The target is a TetR/AcrR family transcriptional regulator C-terminal ligand-binding domain-containing protein from Oscillatoriales, or possibly one domain of it, with the sequence: MASRAGVGKTTIYRWYNSKEELVADAIESLRQDVVLPETGNLWKDIDALIESAAQITLNPLGRQTVASIVSTASNHPRFAEIYWTKYLQPRRQAFSIVLERAKKRGEIQADIDPNLVFDTISGIMLYTLIFPPANESWETYIRRVLTFLLRS

The starting design is a 72-residue minibinder with the sequence: MKEILKELKKRLKEAKKNKNSPALQIALLFGYVAALWWAADNEDVLEFAKEVKKEYKEVKKKKKKKKKKKKK

In silico complex, binder last:
Amino acid sequence: MASRAGVGKTTIYRWYNSKEELVADAIESLRQDVVLPETGNLWKDIDALIESAAQITLNPLGRQTVASIVSTASNHPRFAEIYWTKYLQPRRQAFSIVLERAKKRGEIQADIDPNLVFDTISGIMLYTLIFPPANESWETYIRRVLTFLLRS
Amino acid sequence: MKEILKELKKRLKEAKKNKNSPALQIALLFGYVAALWWAADNEDVLEFAKEVKKEYKEVKKKKKKKKKKKKK
Repeated sequence: MASRAGVGKTTIYRWYNSKEELVADAIESLRQDVVLPETGNLWKDIDALIESAAQITLNPLGRQTVASIVSTASNHPRFAEIYWTKYLQPRRQAFSIVLERAKKRGEIQADIDPNLVFDTISGIMLYTLIFPPANESWETYIRRVLTFLLRS
Repeated sequence: MKEILKELKKRLKEAKKNKNSPALQIALLFGYVAALWWAADNEDVLEFAKEVKKEYKEVKKKKKKKKKKKKK
């Protein structure tokens, strides 16, 4: 029985095989510079974030790409993890920063959970890929949902 | 699969010609093809995904060079 004496703390890096590297590269290419607006006004910052999301969501190829990614992620947890890590998490963090600044300015209640708001609006954005709003622009609809979520 | 790839190759040609945002268009196609490859595990899809990756890298290089020239 061999002892593994002397094994020190190892910095853990996430390893990707060649298939996963290609997917990570593809998802990284979708990651624009993460928009982090800082206007001092919640709703101006929110509108900038909505405009950024619209570039992908309202793009006909973007709708098709997002649907393909979500379909694949639903059956393949490792694929979903790459999408989360390389695309969603950075955007979730930027959104959280915007809302935390708004809390400090007193524009929204201190007990609002920015991650929950982001997850909720992300789900609604996916819903609109199939059932787009009929009587208002996509941006107006998303803003109206955020107004509802942030009123508390 | 051959008909799907024929259509995707046409979309790549159109994306390269896009005057407003060719980098975004190629990136969207890259994401689509990568997800398709993961699900289908098809060699022809993989080869096309590698081609789209190459085209994305080339359009990004052109944007970087254009930005450097304009700074002067």

The site is largely helical, with hydrophobic target residues such as Leu22, Leu30, Ile69 and Phe79 interspersed with polar and charged ones. The binder meets it mainly through helix 2, notably Leu28, Phe30, Tyr32, Trp37 and Trp38, while Lys53 in helix 3 forms a salt bridge with target Asp25. All structures and binding effects described here come from computation rather than measurement. Each round is compared with the reference, the best design up to that point.

## Round 1: positions 36, 41 and 56

Within the binder, p.Leu36Gln, p.Asp41Asn and p.Tyr56Met together greatly decrease its predicted affinity for the target. In the reference, Leu36 of helix 2 and the loop residue Asp41 only graze target Ser68 and Lys19, respectively, while Tyr56 of helix 3 rests against target Ser29. Losing that aromatic ring may matter, but the variant cannot be placed reliably and no single mutation can be blamed. The starting design remains the reference.

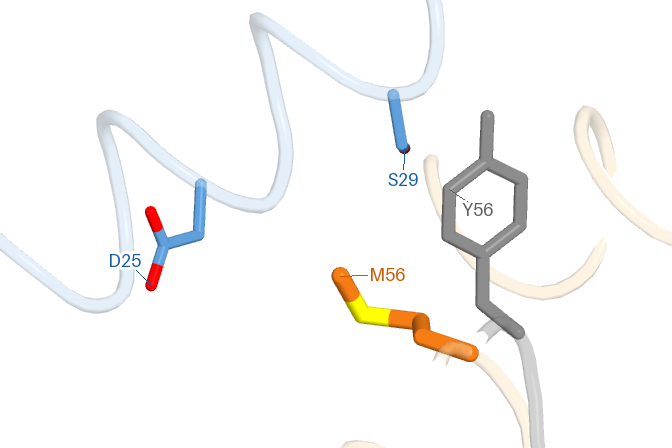
The p.Tyr56Met mutation overlaid on the reference pose near target Asp25 and Ser29, with the old side chain gray, the new one orange and target residues blue. In every panel, a dashed line is a polar contact in that particular model; the text goes by what most predictions agree on, which may be fewer bonds.

## Round 2: position 37

Carrying p.Trp37Tyr, the binder is predicted to be greatly improved in binding over the reference. Both rings at this helix 2 position lie against target Lys19 and Leu22, so the contacts do not explain the gain. The smaller, hydroxyl-bearing ring may better suit a spot that is partly charged and partly hydrophobic. The mutation is carried forward.

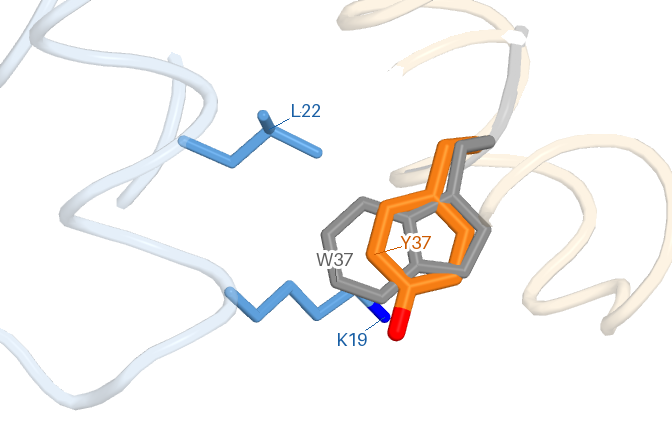
The p.Trp37Tyr mutation beside target Lys19 and Leu22.

## Round 3: positions 28, 29 and 49

In the presence of p.Leu28Tyr, p.Leu29Phe and p.Ala49Pro, modelled binding appears sharply diminished. In the reference, binder Leu28 nestles among target Leu30, Ile56, Asn59, Leu61 and Gly62, with a backbone hydrogen bond to Thr65, whereas binder Leu29 and Ala49 make only marginal contact. No dependable pose emerges for the variant. The aromatic rings may crowd the interface, and proline may disrupt helix 3. None of the mutations is kept.

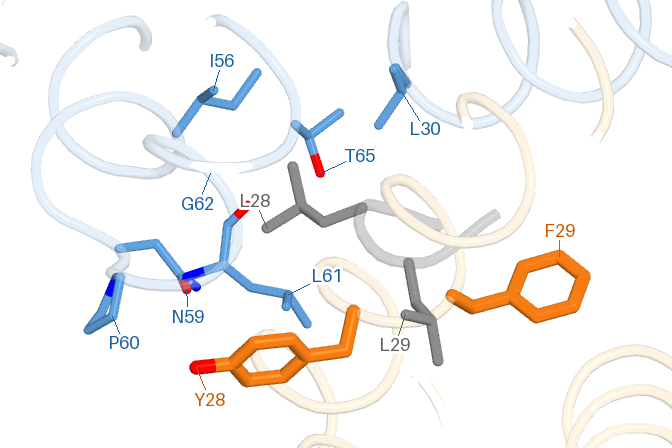
The p.Leu28Tyr and p.Leu29Phe mutations overlaid on the reference pose, with target Leu30, Ile56, Leu61 and Thr65.

## Round 4: positions 38, 39 and 56

Relative to the reference, p.Trp38Lys, p.Ala39Leu and p.Tyr56Lys make the design a much poorer predicted binder. Binder Trp38 ordinarily covers a broad target patch that includes Lys19, Val23, His76, Arg78 and Phe79, while its neighbour Ala39 just reaches target Thr72 and His76. Lysine at 38 would replace a large ring with a positive charge near basic residues. That is a plausible cause, but the binder's Tyr56 ring is lost too, and the variant has no trustworthy placement. The reference stands.

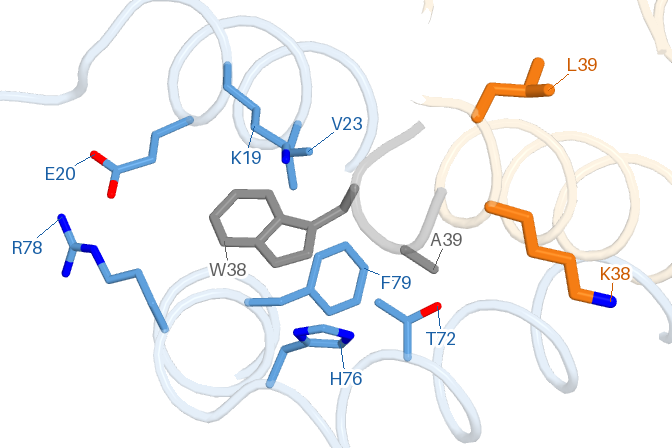
The p.Trp38Lys and p.Ala39Leu mutations overlaid on the reference pose, with target Lys19, His76, Arg78 and Phe79.

## Round 5: position 35

The computed result for p.Ala35Ile is weaker binding to the target. Isoleucine meets the same target residues as alanine: Ser68, Ile69 and Phe79. Elsewhere, binder Ala34 and Ala49 gain contact with target Leu22, but binder Tyr32 and Trp38 lose target Thr65 and Arg78, respectively. In this sequence context, the added bulk may shift helix 2 unfavourably. The reference is unchanged.

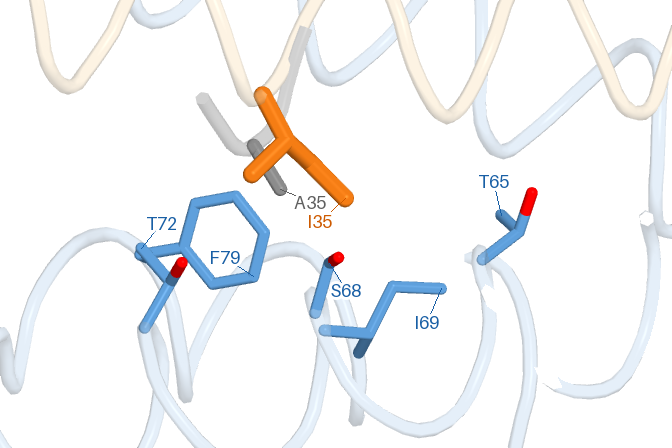
The p.Ala35Ile mutation facing target Ser68, Ile69 and Phe79.

## Round 6: position 31

Within the binder, p.Gly31Val does not appreciably alter predicted affinity. Glycine leaves this part of helix 2 scarcely in contact, whereas valine reaches target Ala26, Ile27, Leu30, Thr65 and Ile69. A branched aliphatic group suits this mostly nonpolar hollow, yet binder Ala35 loses its contact with target Ile69, which may offset the benefit. The variant is not adopted.

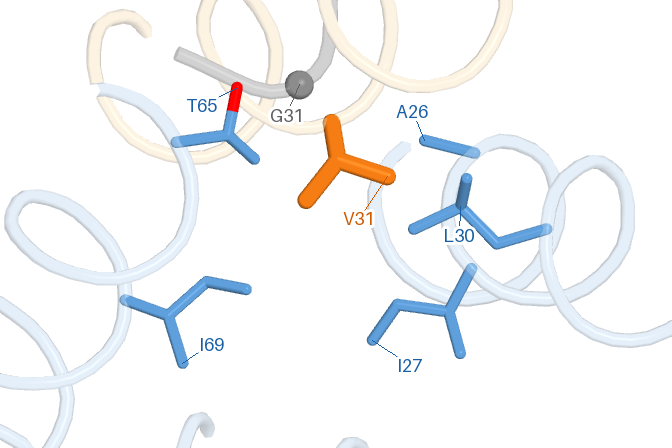
The p.Gly31Val mutation among target Ala26, Ile27, Leu30, Thr65 and Ile69.

## Round 7: positions 27, 31 and 35

Carrying p.Ala27Ser, p.Gly31Val and p.Ala35Ile, the binder is improved in predicted binding. Where Ala27 simply leans on target Ser29, serine hydrogen-bonds to its side chain and backbone and also touches target Leu30. Binder Val31 fills the hollow as before, and Ile35 holds the contact with target Ile69 that alanine loses in round 6, although the salt bridge from binder Asp41 to target Lys19 disappears.

Neither Val31 nor Ile35 helps alone, so the gain may come from the serine, from a joint fit along successive turns of helix 2, or from both. All three mutations enter the reference.

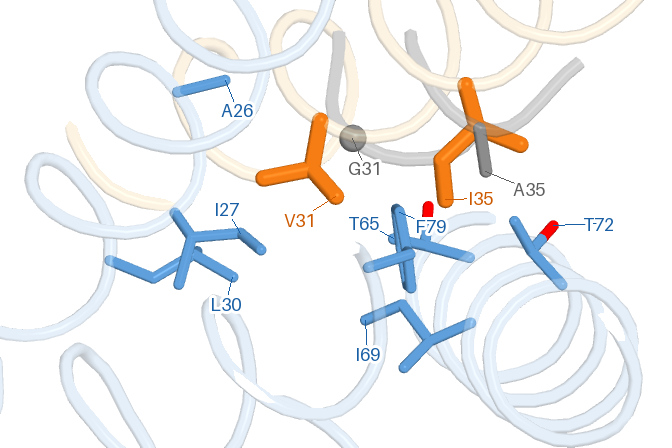
The p.Ala35Ile and p.Gly31Val mutations with target Ala26, Leu30, Ile69 and Phe79.

## Round 8: positions 29, 30 and 54

In the presence of p.Leu29Ser, p.Phe30His and p.Lys54Gln, predicted binding appears greatly diminished. In the reference, binder Leu29 touches target Leu61, binder Phe30 lies across target Leu22, Asp25 and Ala26, and binder Lys54 has no lasting partner. The variant yields no credible pose. Making two hydrophobic positions of helix 2 more polar is the likeliest cause, though their effects cannot be separated. The mutations are discarded.

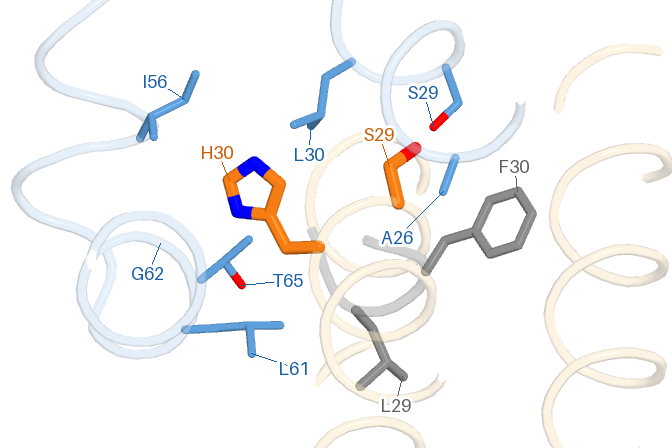
The p.Phe30His and p.Leu29Ser mutations overlaid on the reference pose, with target Ala26, Ser29, Leu61 and Thr65.

## Round 9: positions 25, 35 and 54

Relative to the reference, p.Gln25Ala, p.Ile35Val and p.Lys54Pro are expected to make a far poorer binder. Alanine cannot reproduce the hydrogen bond from binder Gln25 to target Asn59, and valine shortens the side chain facing target Ser68, Ile69 and Phe79. Binder position 54 makes no stable contact, but proline there could kink helix 3. With no reliable placement for the variant, these explanations remain conjecture. The reference is retained.

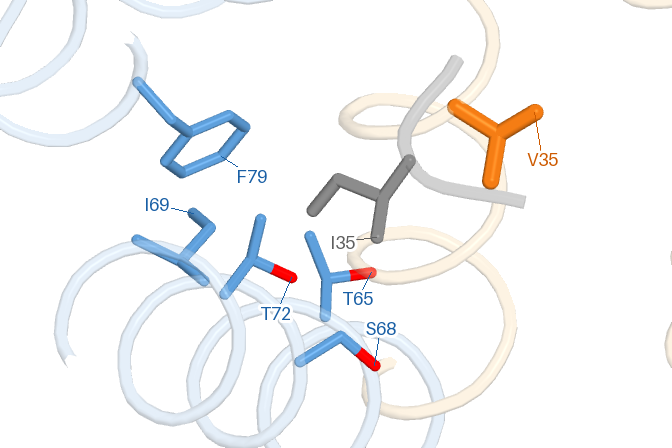
The p.Ile35Val mutation overlaid on the reference pose, with target Ser68, Ile69 and Phe79.

## Round 10: position 63

For p.Lys63Glu, computation gives essentially unaltered binding. Neither side chain at this helix 3 position engages the target consistently in this design, which probably explains why the charge reversal is tolerated. Lysine stays.

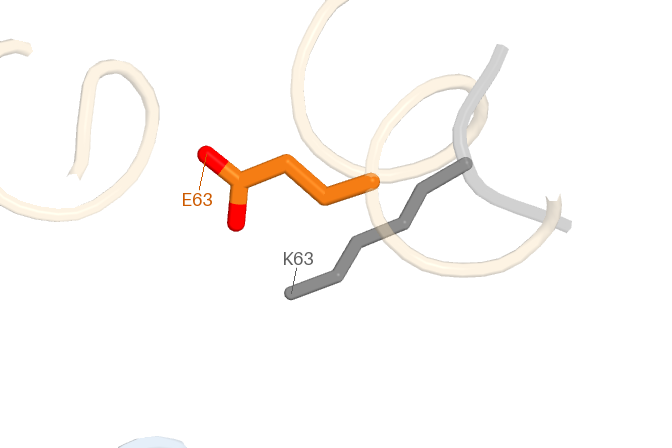
The p.Lys63Glu mutation, with no target residue close enough to draw.

## Round 11: positions 54, 60 and 66

Within the binder, p.Lys54Met, p.Lys60Arg and p.Lys66Arg together increase predicted affinity. None of these helix 3 lysines has a persistent target partner, and nor do the new Met54 and Arg66. Arg60, however, lies against target Asp33 and forms a salt bridge with it, a pairing suited to its long reach and flat guanidinium group. This is the most visible explanation, although the mutation is not tested alone. All three are carried forward.

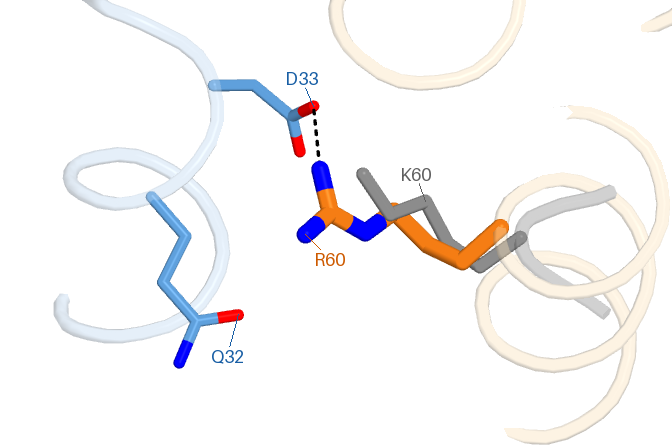
The p.Lys60Arg mutation near target Gln32 and Asp33.

## Round 12: positions 31, 35 and 38

Carrying p.Val31Phe, p.Ile35Ala and p.Trp38Phe, the binder is severely impaired in predicted binding. It adopts a different pose, in which positions 31 and 35 lose their hold on the target and Phe38 meets only target Thr72 and His76, in place of the broad patch under tryptophan. Phenylalanine may be too large for the hollow at 31, while the other mutations remove hydrophobic surface. The variant is set aside.

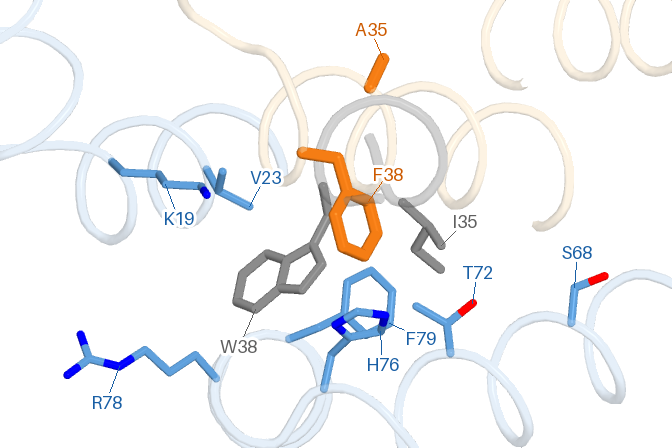
The p.Trp38Phe and p.Ile35Ala mutations with target Ser68, Thr72, His76 and Phe79.

## Round 13: position 24

In the presence of p.Leu24Asp, computed binding appears strongly diminished. Leu24 of helix 2 sits against target Asp33, Gln55 and Ile56. Aspartate gives up that packing and brings a negative charge close to Asp33. Binder Gln25 and Tyr56 also lose their hydrogen bonds to target Asn59 and Asp33, respectively, suggesting that repulsion and lost nonpolar contact unsettle the whole neighbourhood. Leucine is kept.

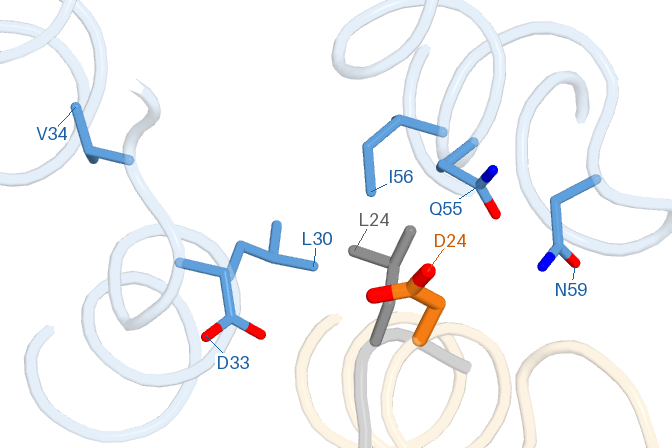
The p.Leu24Asp mutation beside target Asp33, Gln55, Ile56 and Asn59.

## Round 14: position 59

Relative to the reference, p.Val59Ala gives a roughly equivalent predicted binder. Neither residue at this helix 3 position maintains contact with the target, and a new contact between binder Phe30 and target Ser29 brings no evident advantage. The reference keeps valine.

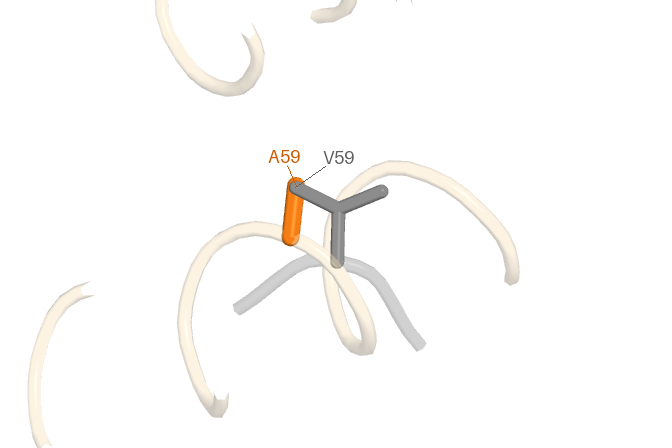
The p.Val59Ala mutation, with no target residue near enough to show.

## Round 15: positions 27, 35 and 54

The computed result for p.Ser27Ala, p.Ile35Ala and p.Met54Lys is much weaker binding. Binder position 27 touches target Ser29 and Leu30 with either side chain, the serine's earlier hydrogen bonds being absent from the current reference, and position 54 remains unengaged. Ala35 keeps target Phe79 but loses Ser68 and Ile69, and binder Tyr56 parts from target Asp33. Read with rounds 5 to 7, this suggests that Ile35 is useful when Val31 accompanies it, although the other reversions may contribute. None is adopted.

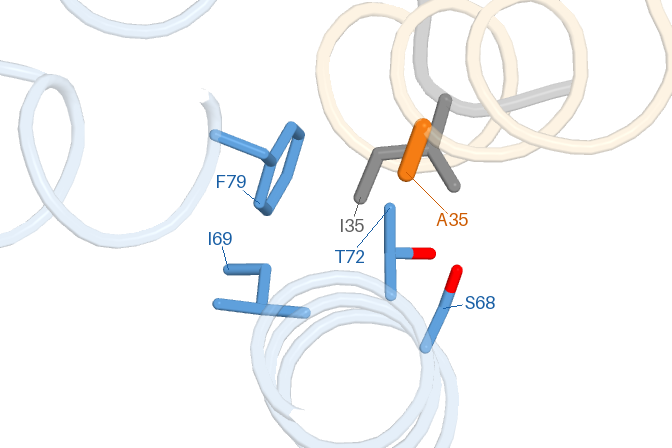
The p.Ile35Ala mutation with target Ser68, Ile69, Thr72 and Phe79.

## Round 16: position 46

Within the binder, p.Leu46Ser greatly decreases predicted affinity. Leu46 of helix 3 only brushes target Leu22, and the loss of so light a contact does not account for so large an effect. The leucine may instead support the packing of the binder's own helices. It stays in the reference.

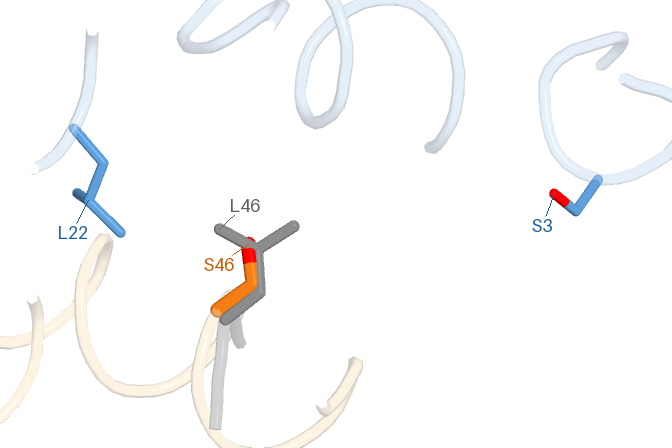
The p.Leu46Ser mutation with target Ser3 and Leu22.

## Round 17: positions 4, 25 and 63

Carrying p.Ile4Lys, p.Gln25Asn and p.Lys63Glu, the binder is about unchanged in predicted binding. Position 4 in helix 1 has no regular target contact, and the shorter amide of Asn25 preserves the hydrogen bond to target Asn59. Glu63 forfeits a salt bridge that Lys63 now makes with target Asp33, which appears dispensable, perhaps because binder Arg60 can pair with the same residue. The mutations are not carried forward.

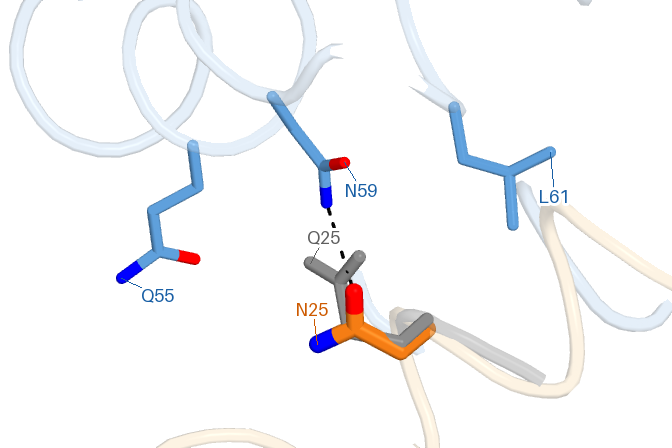
The p.Gln25Asn mutation near target Gln55, Asn59 and Leu61.

## Round 18: position 69

In the presence of p.Lys69Ala, modelled binding appears essentially unaffected. This position lies near the binder's C terminus in helix 3, where neither side chain finds a stable target partner, so there is probably little to gain or lose. The reference remains as it is.

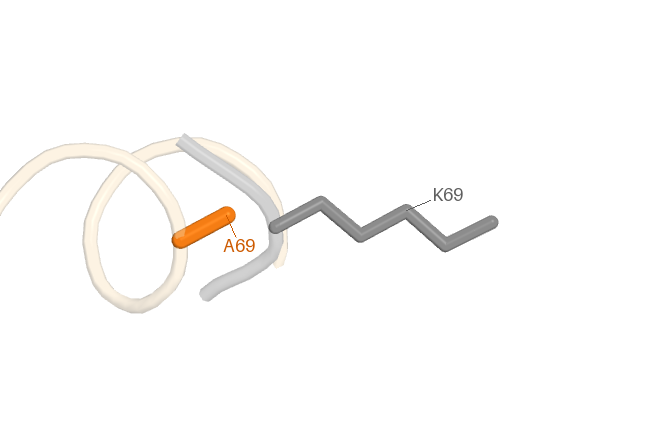
The p.Lys69Ala mutation, with no target residue close enough to appear.

## The resulting design

The best design overall is that of round 11, with the sequence: MKEILKELKKRLKEAKKNKNSPALQISLLFVYVAILYWAADNEDVLEFAKEVKMEYKEVRKKKKKRKKKKKK

It carries p.Ala27Ser, p.Gly31Val, p.Ala35Ile, p.Trp37Tyr, p.Lys54Met, p.Lys60Arg and p.Lys66Arg. It is predicted to bind far better than the starting design, and its interface is modelled with confidence.

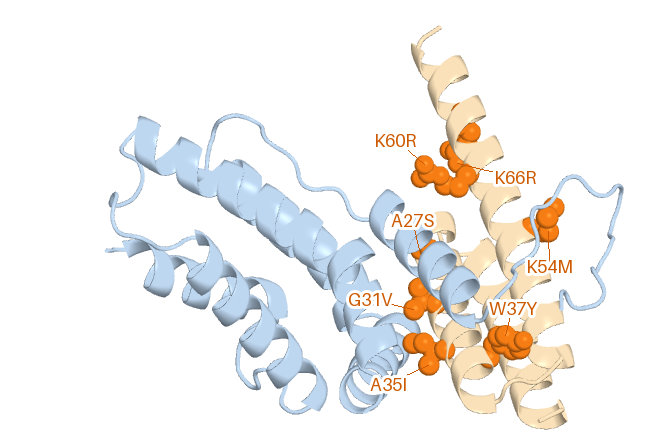
The whole final complex, with the target pale blue, the binder pale orange and side chains that differ from the start as orange spheres.

The predictions favour a largely hydrophobic helix 2 as the core of the interface: leucines at 24 and 28 against target Ile56, phenylalanine at 30 against target Leu22 and Ala26, and tryptophan at 38 spanning target Val23 and Phe79. At binder position 37 they strongly prefer tyrosine to tryptophan. Valine at 31 and isoleucine at 35, which meet at target Ile69, are favoured as a set with serine at 27, though neither helps alone. Around this core, the favoured design offers an amide at 25 to target Asn59, lysine at 53 to target Asp25, and tyrosine at 56 and arginine at 60 to target Asp33.

The clearest things to avoid in the binder are aspartate at 24 and serine in place of Leu46. On the less direct evidence of combined mutations, the predictions also disfavour aromatic bulk at 28 or 31, polar residues at 29 and 30, replacement of Trp38, and proline within helix 3.